Interviewer: What is the target, and where does the binder sit?

Designer: It is an ASCH domain-containing protein from an unclassified Actinoplanes, possibly just one domain of it. A 76-residue minibinder lays its strands against a site rich in aromatic and basic side chains. Every structure here is modelled, and every binding effect is predicted from those models rather than measured.

Interviewer: The target sequence is: MSTLRAITLRAPWSEAVAVGAKLVENRAVNIKWRGEIAIHAGMQADPAADSDSRIIGLLGENASHAATRGAIVAVARLVGCHQARQPDDPSLTCCGRWGMRLYRGKPAWHLVLADVRRLPKPVPCRGYLHIGWWAKDAVEAEVRAQLDSSLSAA

The starting binder, our first reference, is: MKELLKDGDEKEVSDEQAKKLIKEAKKLVKELGPDKAEFEVQVEEENGKKIVSAQFRFGDKIKSFIVKSKDFEYDR

This is the structural model for those sequences.
């Protein structure tokens, strides 16, 4: 039975995580477990993100079009999950430029990522809305093979 | 319900279908044991609607479903 959990993000947000820059994901759900989490780029892109100054500075102007879709692109560790602080001064944030105060009209839950490792080759698979969805055995096996190959190449 | 034991893509279901699936998933986890079956549910809210995602796992089979409904209630 697979032990690999995953989270699906739309491009280019998935790519921002994969390059190791975006280490906070904003969601509406508290996640109680910690550990390894695969970063899945969904089939649907978010072209509105191409106008985001953080994305432009990091990935350029056509990032959503250029980024991988429909595949696991990286593996990280989920190291924290907390609700965004809501100070009276809106310039005060608890997780820097990637942490939102609100997500879908409510205080955001910040999923904090670390130890991002980009896969040498994306692993095609379908994604799910469920945060921490379980990868099938064949997908996990390919992700593990990609990670082992990366270590050997180092 | 045999539907939970089938592998398949994430599917949006009606409130009535979701209630049945959740009840059966909880029953199956209890009967099969947590080592063989797992069931997780996440509830979000957007624009007054509940967005519920659920995933049932049995061995290498994963059944996922979504409910989007204003009136849906989930008791953990």
């Amino acid at each position: 039975m697979s032990t690999l959990r995953a989270i699906t993000l739309r491009a280019p947000w998935s790519e921002a995580v994969a390059v190791g820059a975006k280490l906070v994901e904003n969601r509406a759900v508290n996640i109680k477990w910690r550990g390894e989490i695969a970063i899945h780029a969904g089939m649907q892109a978010d072209p509105a993100a191409d106008s985001d100054s953080r994305i432009i500075g990091l990935l350029g102007e056509n990032a959503s079009h250029a980024a991988t879709r429909g595949a696991i692109v990286a593996v990280a560790r989920l190291v924290g999950c907390h609700q965004a602080r809501q100070p009276d001064d809106p310039s005060l944030t608890c997780c820097g430029r990637w942490g939102m105060r609100l997500y879908r009209g409510k205080p955001a839950w910040h999923l904090v990522l670390a130890d991002v490792r980009r896969l040498p080759k994306p692993v095609p698979c379908r994604g799910y809305l469920h945060i921490g969805w379980w990868a099938k055995d064949a997908v996990e096996a390919e992700v593990r093979a990609q990670l082992d190959s990366s270590l050997s190449a180092a | 319900m045999k539907e939970l034991l089938k592998d398949g893509d994430e599917k949006e279901v009606s409130d009535e279908q979701a209630k049945k699936l959740i009840k059966e998933a909880k029953k199956l986890v209890k009967e099969l044991g947590p080592d063989k079956a797992e069931f997780e549910v996440q509830v979000e809210e957007e624009n007054g609607k509940k967005i519920v995602s659920a995933q049932f796992r049995f061995g290498d089979k994963i059944k996922s479903f979504i409910v989007k409904s204003k009136d849906f209630e989930y008791d953990r």

In the binder, E38 rests on target W134, Q55 touches target H130 and W133 and hydrogen-bonds to W134's backbone, and F58 has no lasting contact. Which way does affinity move with E38A/Q55N/F58N?

Designer: Upward, in the prediction, so this becomes the reference. A38 still touches W134, and N55 lies against all three rings, though the backbone bond goes, as does binder D9's salt bridge to target R126. Smaller, uncharged side chains may suit this aromatic patch, but no substitution is isolated.

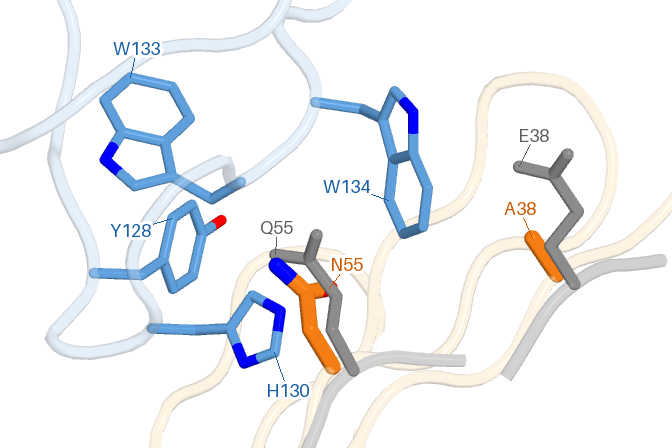
Q55N and E38A beside target H130, W133 and W134, with old side chains gray, new ones orange and target residues blue. Dashes in these pictures mark polar contacts in a single prediction; a bond that most other predictions lack is treated as absent in the text.

Interviewer: Binder E10 touches target Y128 and bonds to L129's backbone, D35 grazes target M1, and E44 contacts target A28, V29 and R104. Could E10R/D35N/E44P weaken the interaction?

Designer: Yes, predicted binding falls sharply. R10 only brushes L129, N35 has no stable contact, and P44 keeps just V29, losing the R104 salt bridge. Removing acids from this basic site probably hurts, and proline may distort the strand.

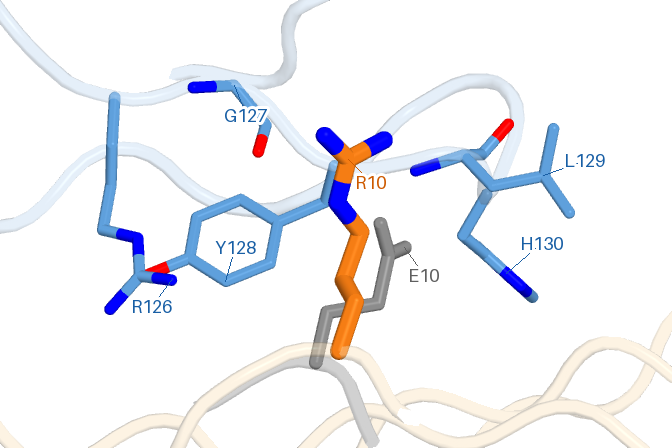
E10R near target R126, Y128 and L129.

Interviewer: Binder E45 forms a salt bridge with target K106, while D60 hydrogen-bonds with target K136 and D137. Is E45K/D60I stronger or weaker?

Designer: Weaker, as modelled. K45 hardly reaches K106, and I60 leaves the interface. The lost bonds seem to outweigh any relief from separating the like charges of D60 and D137.

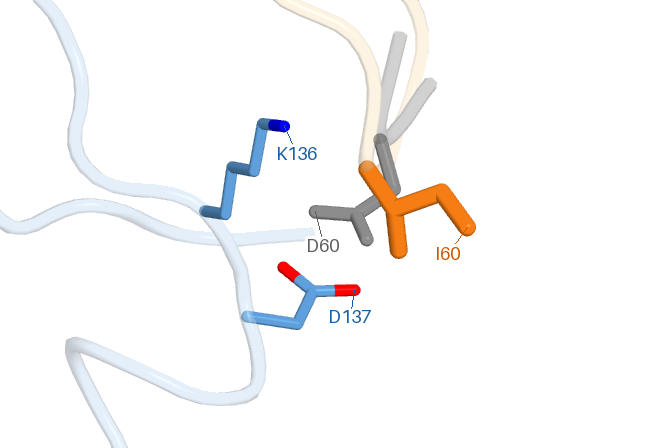
D60I beside target K136 and D137.

Interviewer: Binder D7 and E45 pair with target K136 and K106, respectively. Is D7S/E45F a stronger binder than the reference?

Designer: No, it is predicted to be weaker. Both new side chains only skim the target. Contacts appear elsewhere, including binder D9's bridge to target R126, but apparently cannot repay the lost charge pairs.

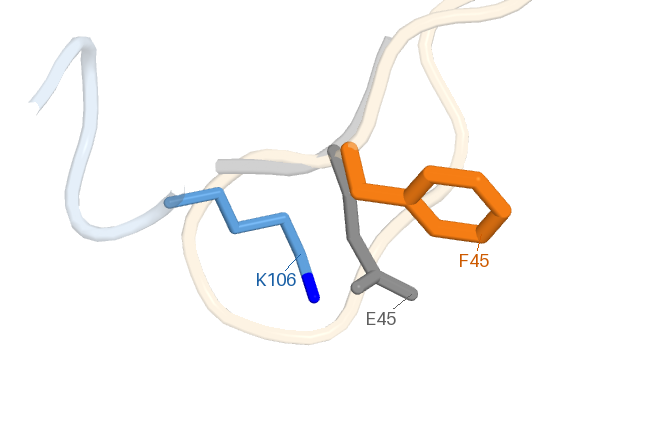
E45F beside target K106.

Interviewer: Binder K36 grazes target M1, and E44 bridges to target R104 while resting on A28 and V29. How does K36Y/E44D look for binding?

Designer: Very poor in the prediction, with no reliable placement of the binder. Aspartate keeps the charge but may lack the reach, although without trustworthy contacts I cannot rule out the tyrosine.

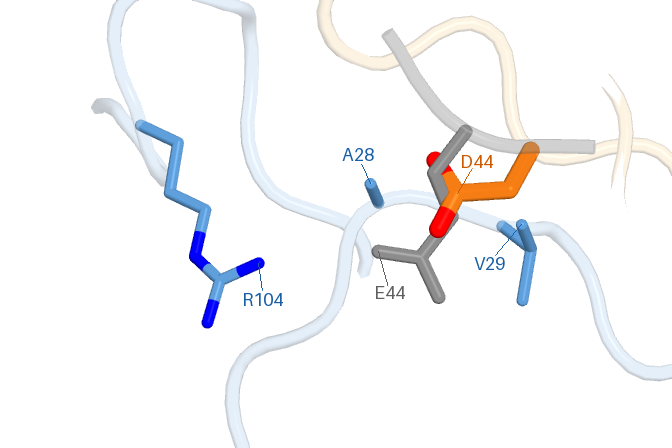
E44D with target A28, V29 and R104.

Interviewer: Does E45Q/D60W strengthen the hold, replacing the binder's links to target K106 and to K136 and D137?

Designer: No, computed binding gets weaker. Q45 hydrogen-bonds to K106, while W60 merely brushes D137. A neutral amide may be a poor substitute for the charge pair, and the large ring finds little to rest on.

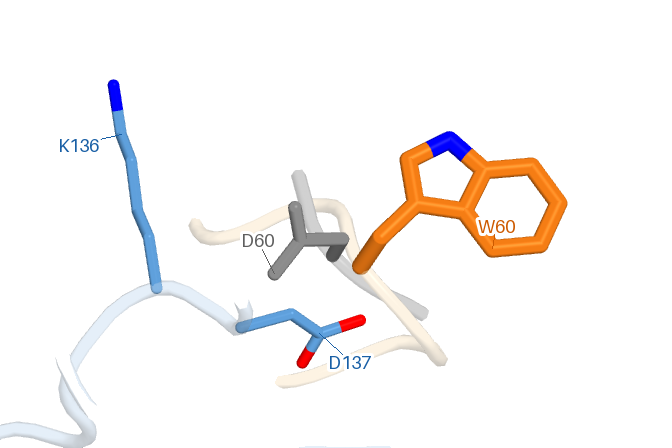
D60W beside target K136 and D137.

Interviewer: Binder G8 bonds through its backbone to target R126 and Y128, and A38 touches target W134. Binder Q42 lies against target V29, H130 and I131, bonding to I131's backbone. Where does affinity go with G8D/A38S/Q42E?

Designer: Steeply downward, by prediction. D8 keeps only the R126 bond, S38 scarcely meets W134, and E42 retains only H130. Glutamate lacks glutamine's hydrogen-bond donor, which could matter, but all three positions lose something.

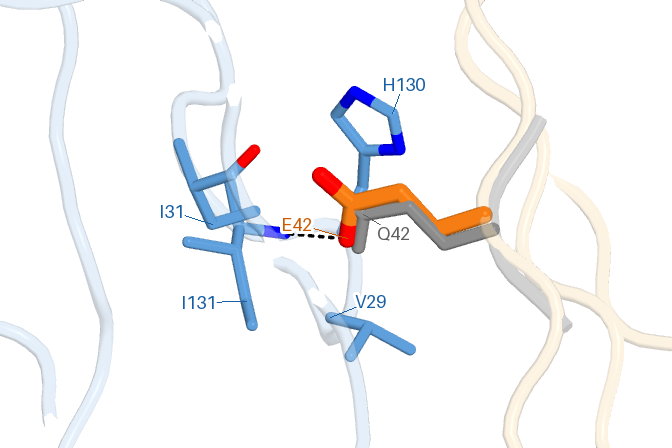
Q42E among target V29, H130 and I131.

Interviewer: Binder E46 pairs with target R104, and I62 rests on target Y128. Could E46K/I62E weaken the interaction?

Designer: Yes, it is expected to weaken it greatly, and no dependable bound arrangement emerges. Plausibly, lysine repels R104 while glutamate puts a charge where hydrophobic contact is preferred.

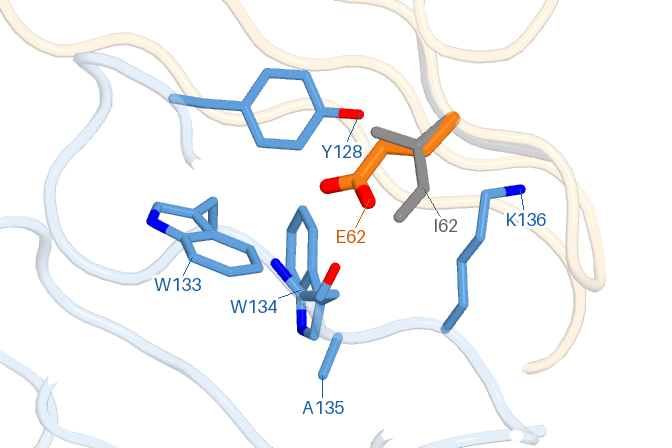
I62E, with the variant laid onto the earlier design's pose, near target Y128, W134 and K136.

Interviewer: Binder D9 skims target R126 and Y128, and A38 touches target W134. Binder E40 bridges to target R5, bonds to H130 and also touches W134. Stronger or weaker with D9M/A38M/E40T?

Designer: Much weaker, as computed. M9 stays peripheral and M38 adds contact with target M1, but T40 keeps only the H130 bond. Threonine probably lacks the length and charge this position needs.

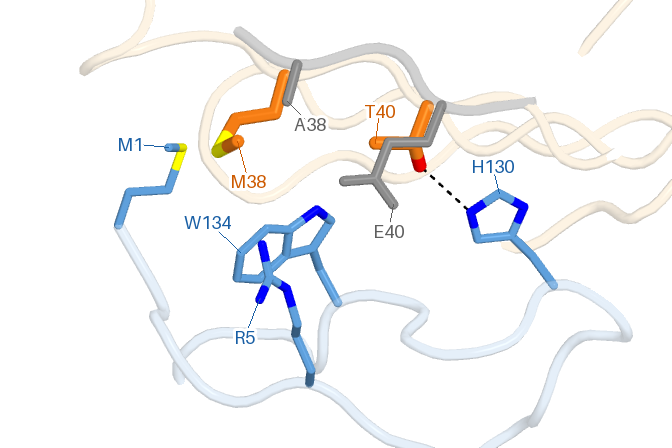
E40T and A38M with target M1, R5, H130 and W134.

Interviewer: Binder E45 pairs with target K106, and G59 grazes target M1. Does E45R/G59D bind more strongly than the reference?

Designer: No, far more weakly in the model. R45 hardly contacts K106, and D59 still only grazes M1. Losing the salt bridge fits the other E45 variants, though the contacts don't explain the larger drop.

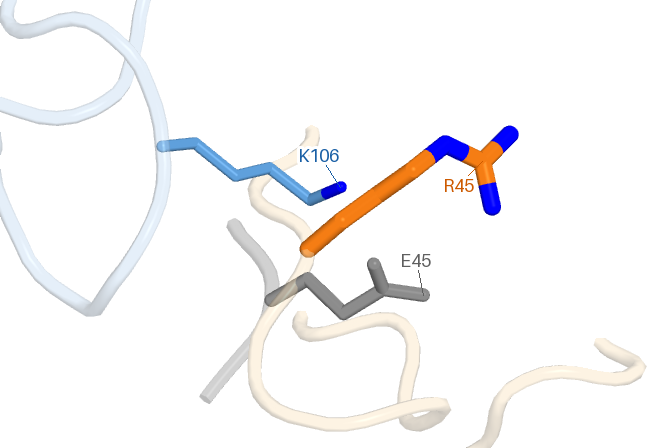
E45R beside target K106.

Interviewer: Binder D35 brushes target M1, A38 meets target W134, and E40 engages target R5, H130 and W134. How does D35G/A38L/E40K look?

Designer: Poor: predicted binding deteriorates severely, and the binder's position becomes uncertain. A lysine facing R5 is a reasonable suspect, though the other substitutions may contribute.

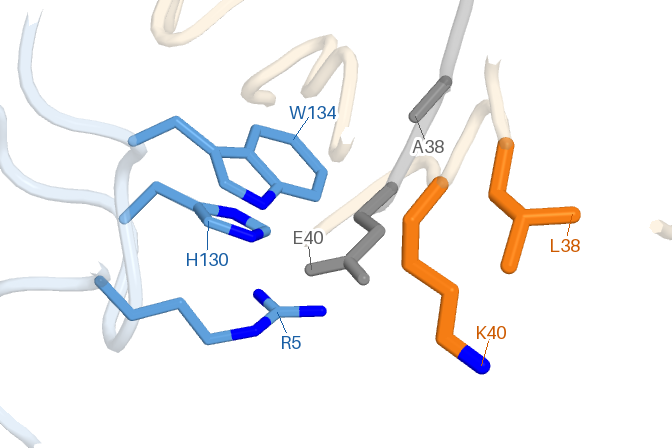
E40K and A38L, with the variant laid onto the earlier design's pose, near target R5, H130 and W134.

Interviewer: Binder R57 lies against target M1, S2 and W134 and bonds to S2's backbone, while K61 just reaches target K136. Does R57F/K61Q tighten the hold?

Designer: No, modelled binding gets much weaker, with no convincing complex. Phenylalanine can lie against a tryptophan but cannot supply arginine's hydrogen bond, which may be part of the cost.

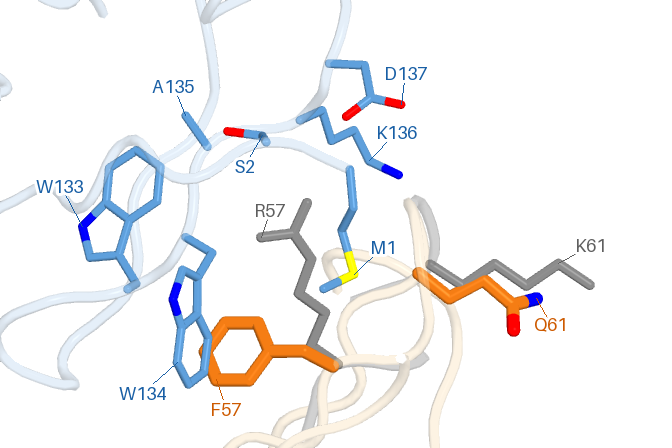
R57F and K61Q, with the variant laid onto the earlier design's pose, near target M1, S2, W134 and K136.

Interviewer: Binder Q42 and R57 bond to the target backbone at I131 and S2. Which way does Q42E/R57Q move affinity?

Designer: Far downward, the prediction says, again without a reliable placement. Both positions have changed in other losing variants, which suggests their original side chains matter, without separating their effects.

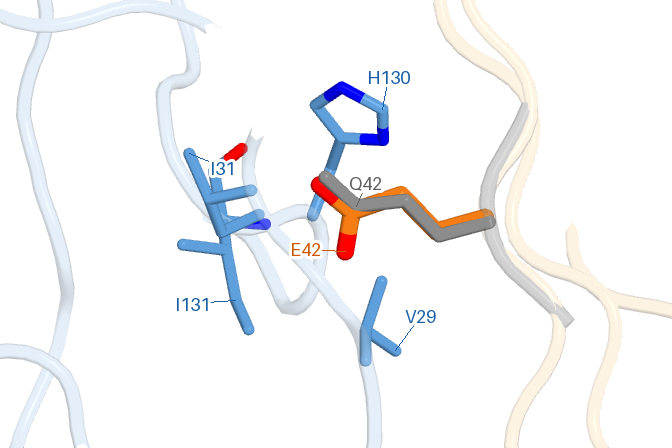
Q42E, with the variant laid onto the earlier design's pose, near target V29, H130 and I131.

Interviewer: Binder A38 touches target W134, and Q42 spans target V29, H130 and I131. Could A38L/Q42T weaken binding?

Designer: Yes, that is the prediction. L38 keeps W134 and adds target M1, but T42 touches only H130. Threonine seems too short to reach I131's backbone, and gains elsewhere apparently don't compensate.

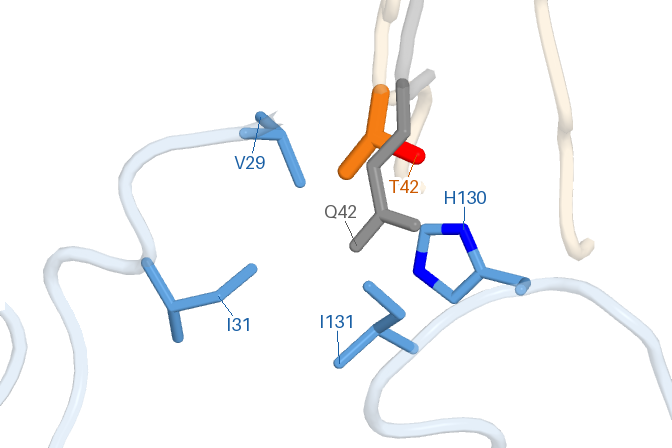
Q42T among target V29, H130 and I131.

Interviewer: Binder E12 and D71 sit in loops and K49 in a strand, none in lasting contact with the target. Is E12P/K49L/D71N stronger or weaker?

Designer: Stronger, as predicted, and it becomes the reference. The new residues also stay off the target, but the binder shifts. Its L5 now meets target R10, and its K6 pairs with target E25, near the like-charged R27. Binder D7 and G8 lose their earlier bonds. Proline might redirect the N-terminal loop, but the contacts don't reveal which substitution is responsible.

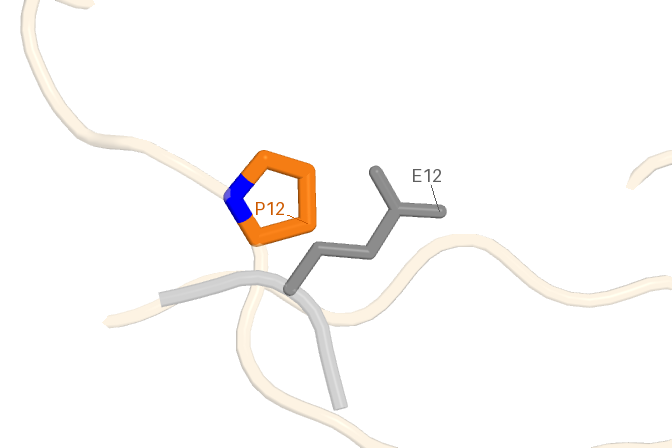
E12P, with no target residue close enough to be drawn.

Interviewer: Binder K2 skims target W13 and D46, while Q17, in the binder's helix, has no regular partner on the target. Is K2E/Q17K stronger than the reference?

Designer: Yes, it is predicted to be stronger, and it is carried forward. E2 rests on target M100, and K17 stays clear. That contact may help, though no new salt bridge explains the gain.

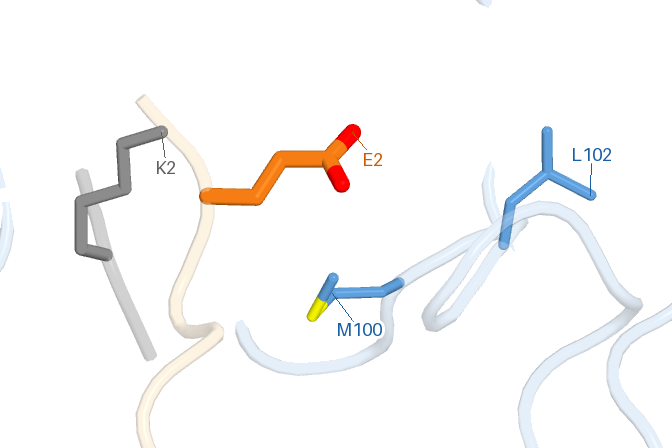
K2E, with the old binder laid onto the new pose, near target M100 and L102.

Interviewer: Binder E3 touches target W13, bridges to K22 and bonds to N26. Binder E10 engages target Y128 and L129, and E44 meets target A28, V29 and R104. How does E3I/E10V/E44Q look?

Designer: Very poor, with a large predicted loss. The binder shifts, I3 disengages, V10 keeps only Y128, and Q44 loses V29 and trades its R104 salt bridge for a hydrogen bond. Binder E2 and K6 lose their partners too, suggesting these glutamates help hold the loop in place.

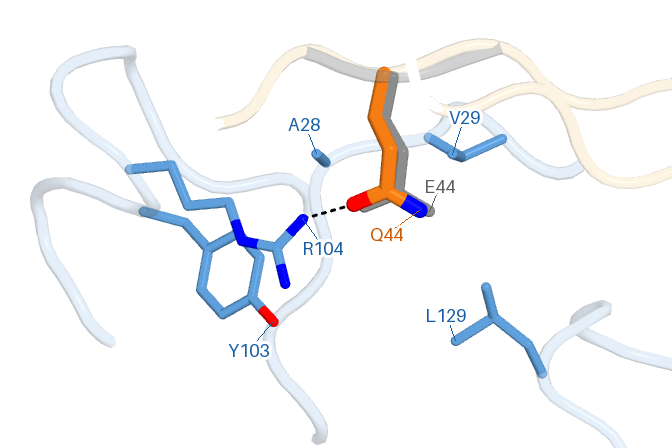
E44Q with target A28, V29 and R104.

Interviewer: Which design comes out best overall?

Designer: The one carrying K2E/E12P/Q17K/E38A/K49L/Q55N/F58N/D71N. It is predicted to bind far better than the start, with a confidently modelled interface.

Its sequence is: MEELLKDGDEKPVSDEKAKKLIKEAKKLVKELGPDKAAFEVQVEEENGLKIVSANFRNGDKIKSFIVKSKNFEYDR

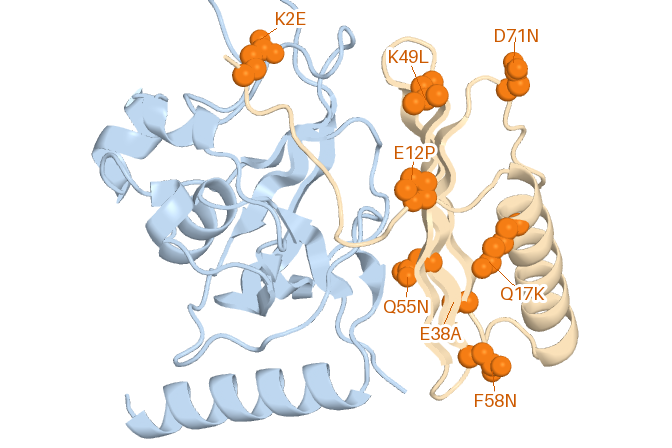
The final complex, with the target pale blue, the binder pale orange and side chains that differ from the start as orange spheres.

Interviewer: What does this target want from a binder?

Designer: The predictions favor glutamates facing its basic residues: binder E40 at target R5, E44 and E46 at target R104, and E3 at target K22. They favor hydrogen bonds to the target backbone from binder E10, Q42 and R57. Around target H130, W133 and W134, compact A38 and N55 suit the binder, alongside hydrophobic I62. They also favor an N-terminal binder loop that engages the target, as it does after E12P/K49L/D71N.

They argue against reversing, neutralizing or shortening those glutamates, making binder Q42 acidic or shorter, or replacing R57. Variants replacing binder E45 or D60 also fare worse, although neither keeps its bonds in the final model. Swapping polar contacts for hydrophobic bulk generally accompanies predicted losses. Since every variant combines substitutions, each single-position preference remains an inference.